# Shaping a minibinder against a bacterial PIN domain-containing protein

The target was a bacterial PIN domain-containing protein.

Target sequence: MKLLLDTHILIWLIAGSEKLNKTARYAIEDENNSLYFSIASLWEITIKISLGKLELGMSLEQIMTNFILPSGLRILPIHISHLSVLEDLPFHHRDPFDRMLVSQAISESLTLISEDEVFGEYAVKTLW

Starting binder: QFDIRAQLRFQRENPEEFRALKEAAERLLDRESGGPASAAYAAYFAGRLGIPASELTEEDVRRFFRALR

Structure prediction before any mutation:
Amino acid sequence: MKLLLDTHILIWLIAGSEKLNKTARYAIEDENNSLYFSIASLWEITIKISLGKLELGMSLEQIMTNFILPSGLRILPIHISHLSVLEDLPFHHRDPFDRMLVSQAISESLTLISEDEVFGEYAVKTLW
Amino acid sequence: QFDIRAQLRFQRENPEEFRALKEAAERLLDRESGGPASAAYAAYFAGRLGIPASELTEEDVRRFFRALR
């Protein structure tokens, strides 16, 4: 499967958090699955760190360079095709970061790993 | 090289040891520089090297972070 991590899942993975459920953990551990996270999630995380709302104990650059990218997790950039999907996306969320993740998952045929039930209201596959 | 899947697998197979290592690392890190990511990375390196939580030292933790880019 091609898996897109939502922002909270990425944060919990970075933090070694016990909040990841068994389903998400097994899916992430499975080397047959391709793991993606959006540049939009990094932007959201950066905003939270800049506002003092998130403290990880390491710089985001160190985390990406030493742990995430060497592990083969791939950054999904934003393409115009994702924006075309976003343009017509229903407003079940108002959060621009969540709406971008849905648009990318639909456009790229990714399964979204998230605990947020609102994602189930879109035409996107979800796993939790 | 570091592998987040290996970290997650270690945590799943050794949940109490990982938690103990993470808690030990949190106590050894400066409160201003401590946080869940730094503690998780210290726990991973200690677990990979076979260091028990009771034997983890401040020097070990400093060494783990000295290698970062």

All structures and binding outcomes here were computed rather than measured, and reflect how a prediction judged each variant's interface.

## The Ala15 backbone and the Leu13 patch

For binding to the target, K22E+F65H was predicted to be very harmful, so the starting binder remained the parent sequence, the design on which variants were built. Binder Lys22 had hydrogen-bonded to the backbone of target Ala15, while binder Phe65 only grazed target Met58. Glutamate cannot donate that bond, but the variant could not be placed reliably, and either change may have been responsible.

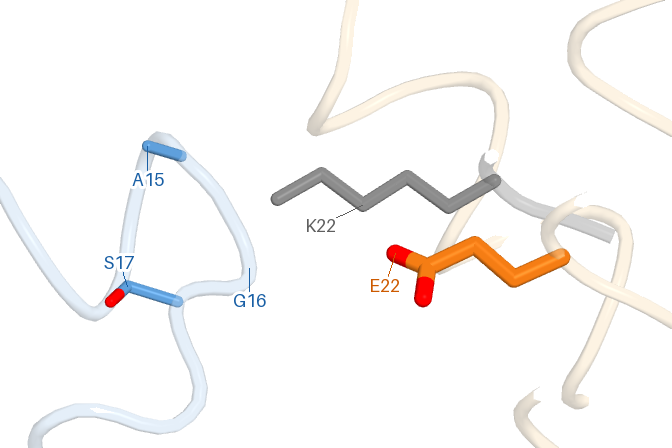
K22E beside target Ala15, Gly16 and Ser17, with the old side chain gray, the new one orange and target residues blue. Here and below, any dashes link polar atoms that lie close in one sampled model; the discussion ignores those that don't recur across predictions.

The L8D+R69D variant lost much of its predicted affinity and found no convincing orientation. Binder Leu8 had rested against target Leu13, Arg25, Ile28 and Glu29, and binder Arg69 against target Thr65, with a backbone hydrogen bond to target Asn66. A carboxylate at position 8 probably suited neither the hydrophobic neighbors nor the glutamate.

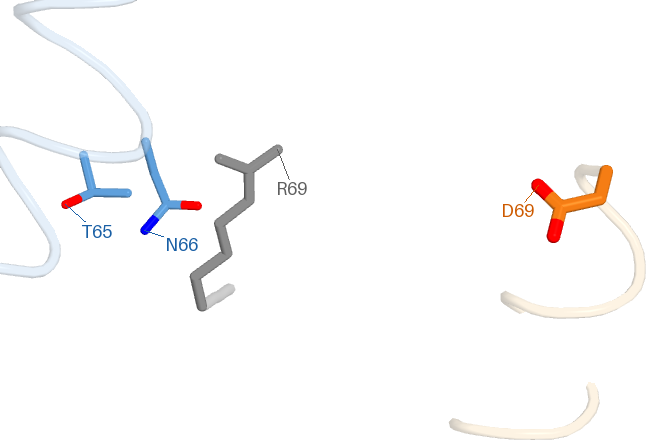
R69D near target Thr65 and Asn66, with the variant laid onto the earlier pose.

Introducing I4L+F18Y+A24K+S33G raised predicted binding, and this became the parent sequence. Binder Leu4 still met target Leu13 and Ser71, trading a backbone hydrogen bond to the serine for contact with target Phe67. Binder Tyr18 hydrogen-bonded to the backbone of target Gly16, which phenylalanine, lacking a hydroxyl, had only brushed. Positions 24 and 33 hardly engaged the target, making the first two changes the likelier contributors, although contacts also shifted elsewhere.

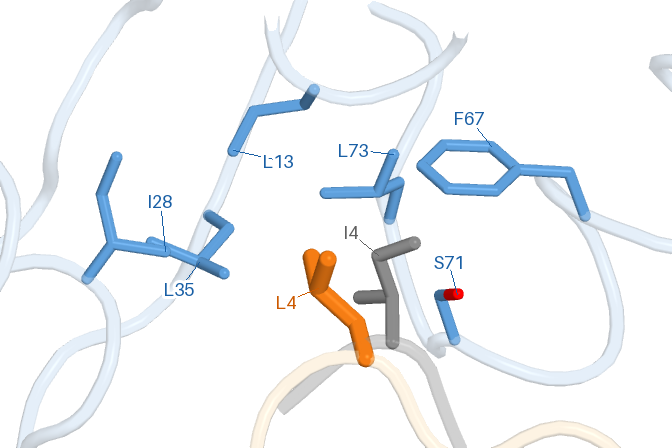
I4L among target Leu13, Phe67 and Ser71.

## Around Leu56, Glu29 and Asn66

For modelled binding, Q7M+P15K+R19K+P36Y was strongly detrimental. Binder Pro36 had lain against target Ala15 and Leu56, and tyrosine kept only the alanine contact. Binder Arg19's salt bridge to target Glu18 also disappeared, with both new lysines merely skimming that residue. Position 7 stayed peripheral.

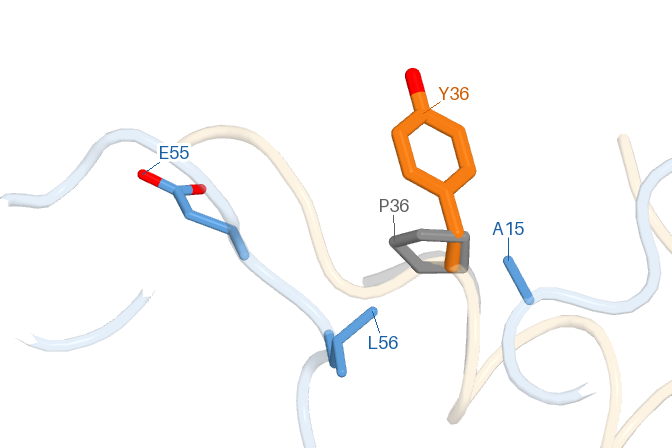
P36Y beside target Ala15, Glu55 and Leu56.

The Q1N+R12L variant lost predicted affinity. Binder Leu12 kept contact with target Tyr26 and added Arg25, but could not reproduce arginine's salt bridge to target Glu29. The shorter binder Asn1 let go of target Pro70. Binder Arg9 took over the salt bridge, apparently without making up for the losses.

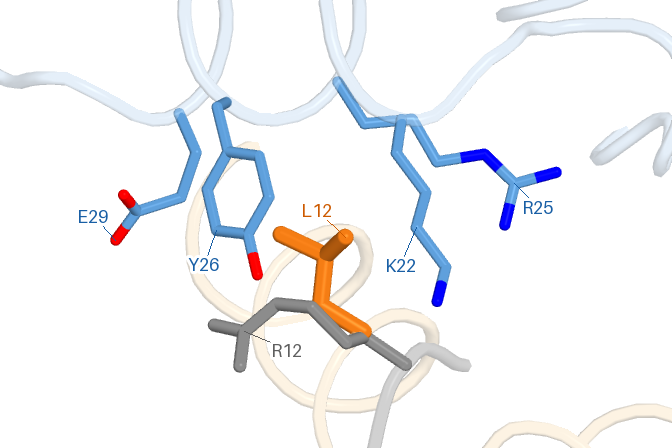
R12L near target Arg25, Tyr26 and Glu29.

Introducing Y41Q+L49E improved computed binding, and both changes entered the parent sequence. Binder Tyr41 had leaned on target Asn66, whereas glutamine hydrogen-bonded to its backbone. That bond plausibly explained the gain, since binder position 49 made no lasting target contact before or after.

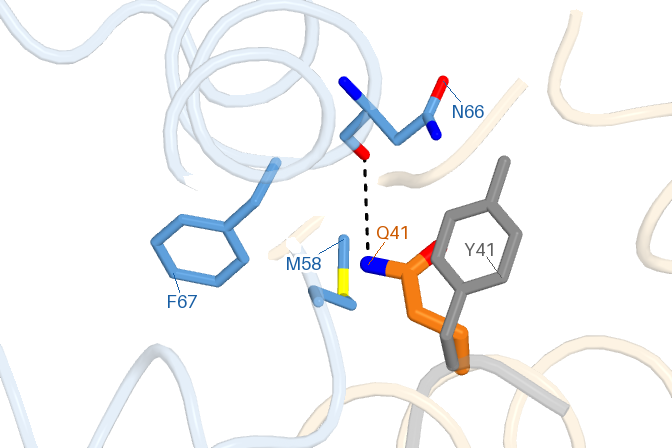
Y41Q beside target Met58, Asn66 and Phe67.

## The Gly16 and Leu56 loops

For binding to the target, L8N+Q11L+G35T+A37Y was predicted to be severely damaging, and no dependable complex emerged. Binder Ala37 had nestled among target Ile14, Leu56 and Met58, its backbone hydrogen-bonded to that of Leu56, and tyrosine was probably too large there. The changes also made binder position 8 polar, removed the Gln11 amide that bonded to target Arg25, and replaced the binder's flexible Gly35.

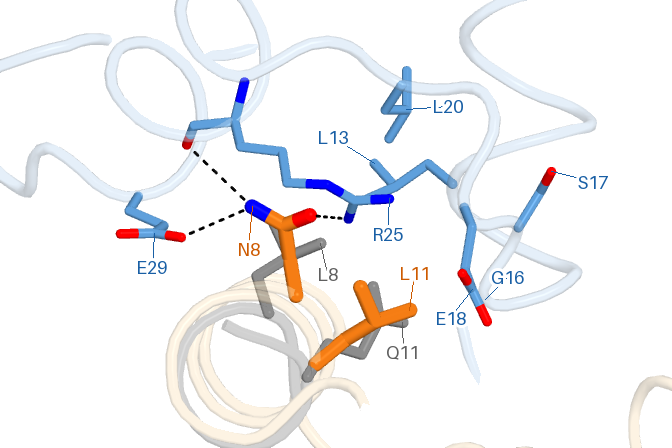
L8N+Q11L near target Leu13, Arg25 and Glu29.

The Y18I+R19G variant suffered a large fall in predicted affinity. Binder Tyr18 had bonded to the backbone of target Gly16 and lain against Glu18, the salt-bridge partner of binder Arg19. Neither replacement held a steady contact, suggesting that the binder's second helix had lost much of its grip on this loop.

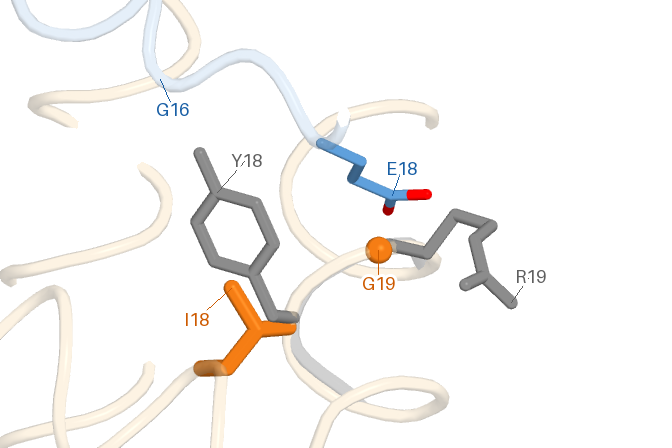
Y18I+R19G opposite target Gly16 and Glu18.

Introducing D30R+S38M left predicted binding about the same, and the parent sequence was kept. Binder Met38 settled against target Met58, which serine had scarcely reached, while binder position 30 stayed off the interface. The extra hydrophobic contact brought no evident benefit.

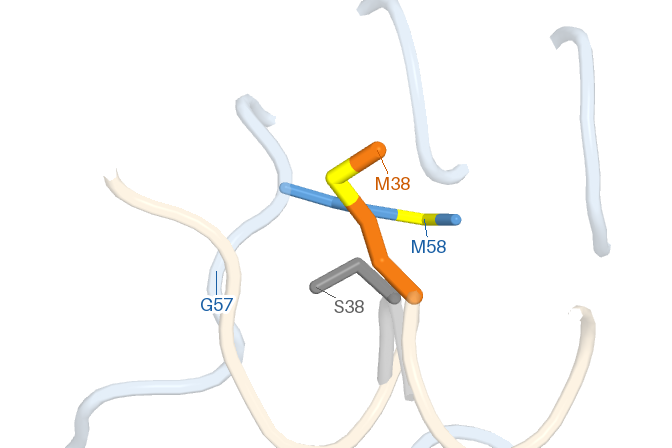
S38M beside target Gly57 and Met58.

For computed binding, P36Y+L68A was very harmful. Binder Tyr36 lost proline's contacts with target Ala15 and Leu56 and only brushed Gly57, Gln62 and Asn66. Shortening binder Leu68 loosened its contact with target Asn66. P36Y had again accompanied a large loss, hinting that compact, rigid proline suited this end of the third helix.

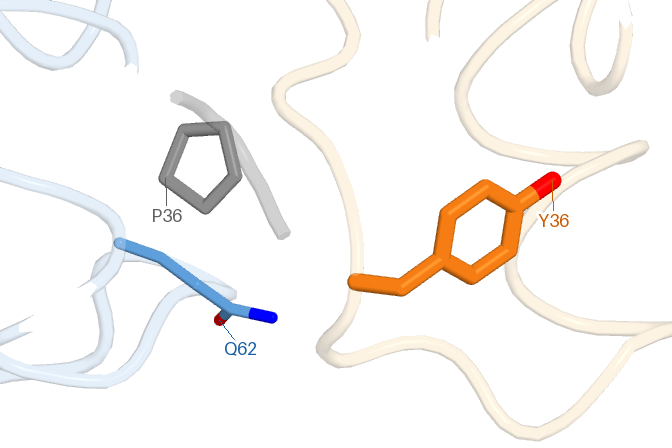
P36Y near target Gln62, with the old binder laid onto the new pose.

## Phe67, Met58 and the backbone from Ile28 to Asn33

The F2H+P36F+S38F+Q41Y variant was predicted to bind far more weakly. Binder His2 added a hydrogen bond to target Ser71, and binder Phe38 and Tyr41 both reached target Met58. These gains were seemingly outweighed: binder Phe36 sat only loosely by target Ala15 and Leu56, and binder Gln41's bond to the backbone of target Asn66 was gone.

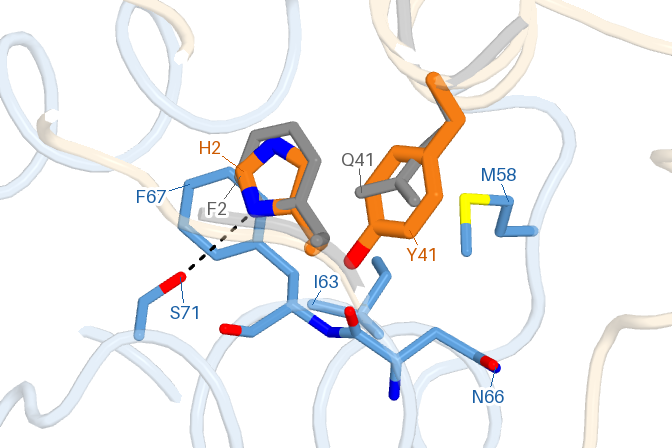
F2H+Q41Y around target Met58, Asn66, Phe67 and Ser71.

Introducing Q1A+R5K+A37G+Q41H lowered modelled binding. Binder Arg5 had hydrogen-bonded to the backbone of target Ile28, Glu29, Asp30 and Asn33, a network suited to its broad guanidinium group, whereas lysine simply lay against Glu29. Binder Gly37 kept its backbone bond but lost alanine's packing, while binder Ala1 released target Pro70 and binder His41 lost the bond to target Asn66. Any of these could have contributed.

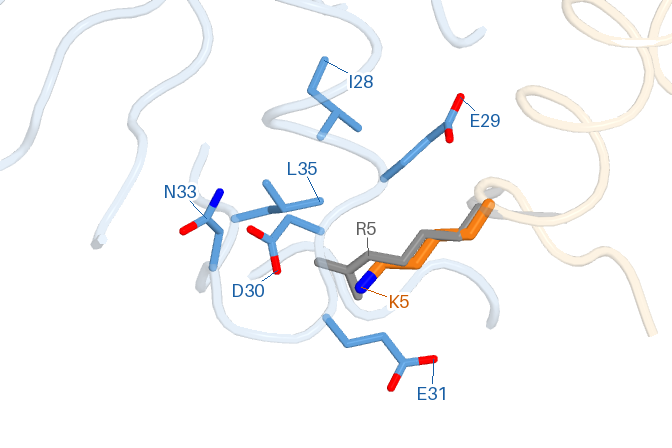
R5K beside target Ile28, Glu29, Asp30 and Asn33.

For predicted binding, F2I+A37I was highly unfavorable. Binder Ile37 lost both alanine's snug fit and the backbone bond to target Leu56, perhaps because its branched side chain held the main chains apart. Binder Ile2 also gave up the aromatic contact with target Phe67.

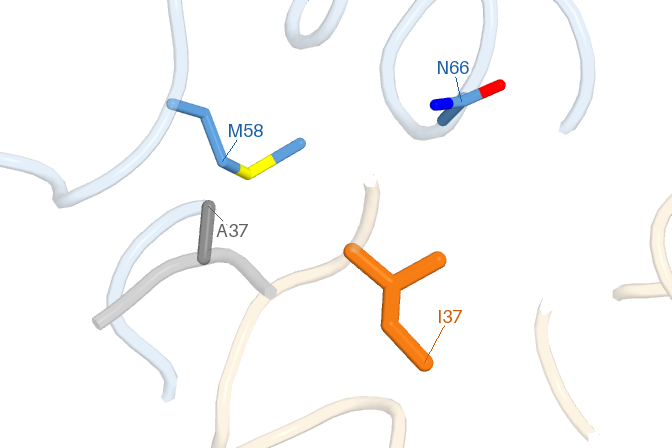
A37I near target Met58 and Asn66, with the old binder laid onto the new pose.

The R5A+Q11R+Y18A+A37R variant lost a great deal of predicted affinity, and its placement was uncertain. The alanines removed the groups through which binder Arg5 and Tyr18 had held the target backbone. Arginine probably crowded binder position 37, and at position 11 may have repelled target Arg25.

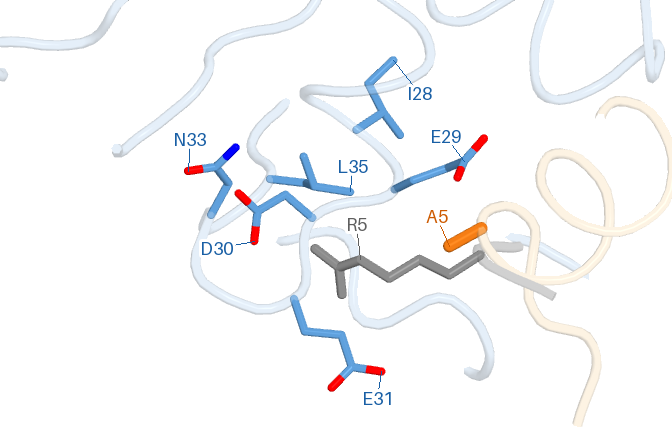
R5A near target Ile28, Glu29, Asp30 and Asn33, with the variant laid onto the earlier pose.

## From Ile14 to Arg25, and the Asn66 edge

Introducing Q11D+K22N reduced predicted binding. Binder Asp11 turned the hydrogen bond with target Arg25 into a salt bridge, but the shorter binder Asn22 no longer reached the backbone of target Ala15. Binder Leu8 and Tyr18 also slipped off target Leu13 and Glu18, respectively. The new charge pair apparently did not compensate.

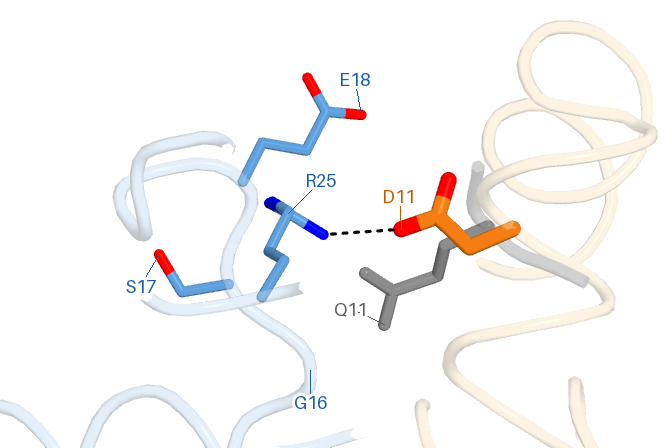
Q11D near target Gly16, Glu18 and Arg25.

For binding to the target, Y18N+R19F was predicted to be harmful. Binder Asn18 hydrogen-bonded to target Glu18 instead of the Gly16 backbone, and binder Phe19 could form no salt bridge. Binder Gln11 and Lys22 picked up bonds to that backbone, which may explain why the loss was milder than with Y18I+R19G.

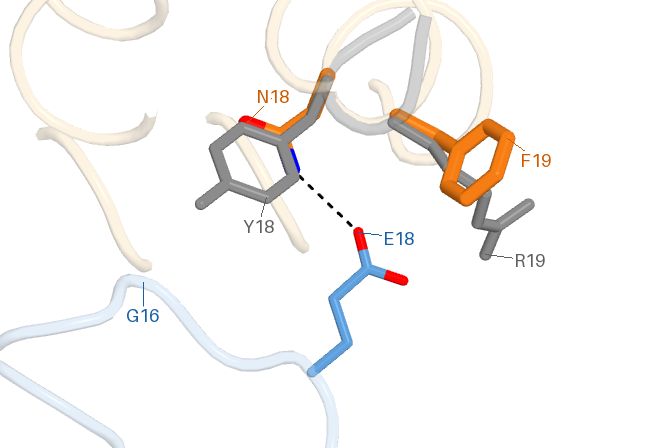
Y18N+R19F opposite target Gly16 and Glu18.

The G34E+A40R variant showed much lower computed affinity, with no trustworthy arrangement on the target. Binder Gly34 had only skirted target Gly57, and binder Ala40 target Ile14, Ala15 and Gly16. Such light contacts did not explain the result, though large charged side chains may have lacked room.

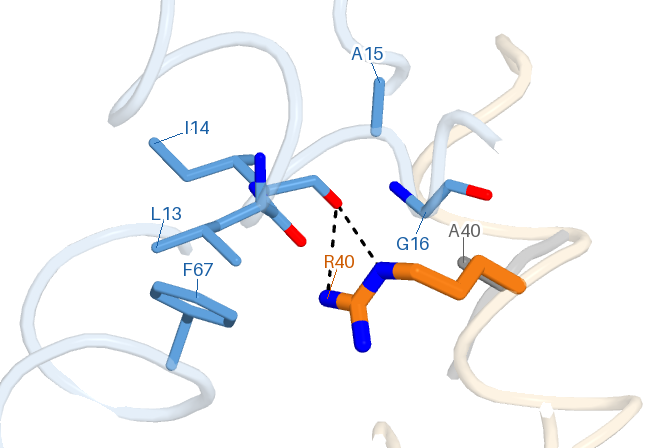
A40R beside target Ile14, Ala15 and Gly16.

Introducing Y18K+K22Y+A40G+R69F sharply lowered predicted binding and left the complex poorly defined. Binder Tyr18 and Lys22 had bonded to the backbone of target Gly16 and Ala15, and swapping them probably misplaced both donors. Binder Gly40 may also have loosened its helix, while binder Arg69 had no steady target contact left to lose.

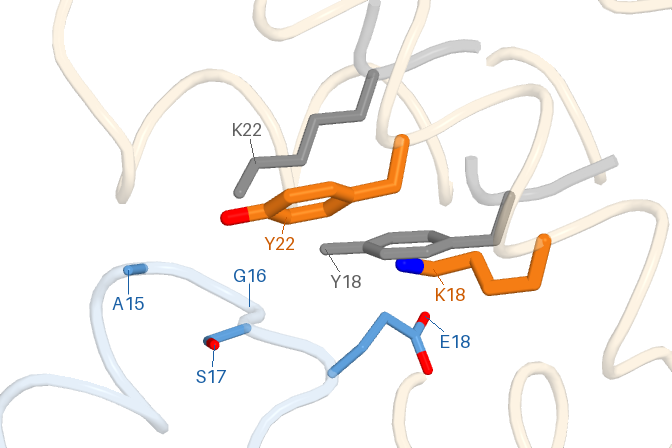
Y18K+K22Y along target Ala15, Gly16, Ser17 and Glu18.

For modelled binding, R19K+L68V was essentially inconsequential, and neither change was carried forward. Binder Val68 preserved leucine's contact with target Asn66. Binder Lys19 only grazed target Glu18, so arginine's salt bridge appeared dispensable here, which also made R19K a less likely cause of the loss with Q7M+P15K+R19K+P36Y.

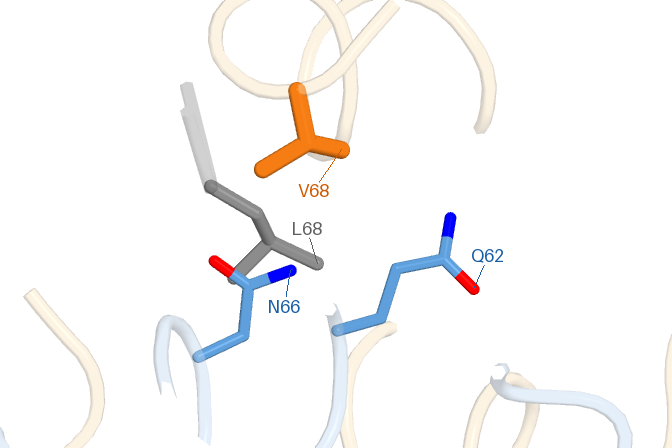
L68V near target Gln62 and Asn66, with the old binder laid onto the new pose.

## The interface as a whole

The best design carried I4L+F18Y+A24K+S33G+Y41Q+L49E. It had a confidently modelled interface and was predicted to bind far better than the start.

Final binder: QFDLRAQLRFQRENPEEYRALKEKAERLLDREGGGPASAAQAAYFAGREGIPASELTEEDVRRFFRALR

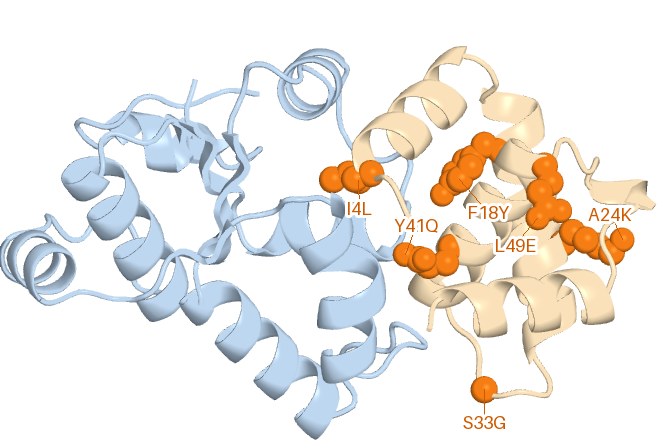
The final complex, with the target pale blue, the binder pale orange and side chains that differ from the start as orange spheres.

Because changes always came in groups, the preference at each position remained an inference. The predictions favored hydrophobic binder residues, Phe2, Leu4 and Leu8, over the patch formed by target Leu13, Ile28 and Phe67. They also favored side chains able to donate hydrogen bonds to the target backbone: binder Arg5 to the stretch from target Ile28 to Asn33, and binder Tyr18, Lys22 and Gln41 to target Gly16, Ala15 and Asn66, respectively. Binder Gln11 and Arg12 added polar pairings with target Arg25 and Glu29.

Against target Leu56, the predictions favored the binder's compact Pro36 and Ala37, which let the backbones meet. They tolerated binder Lys19, Met38 and Val68. They disfavored variants with bulk at binder positions 36, 37 or 40, a polar residue at position 8, or lost backbone-binding donors, even when new contacts formed elsewhere.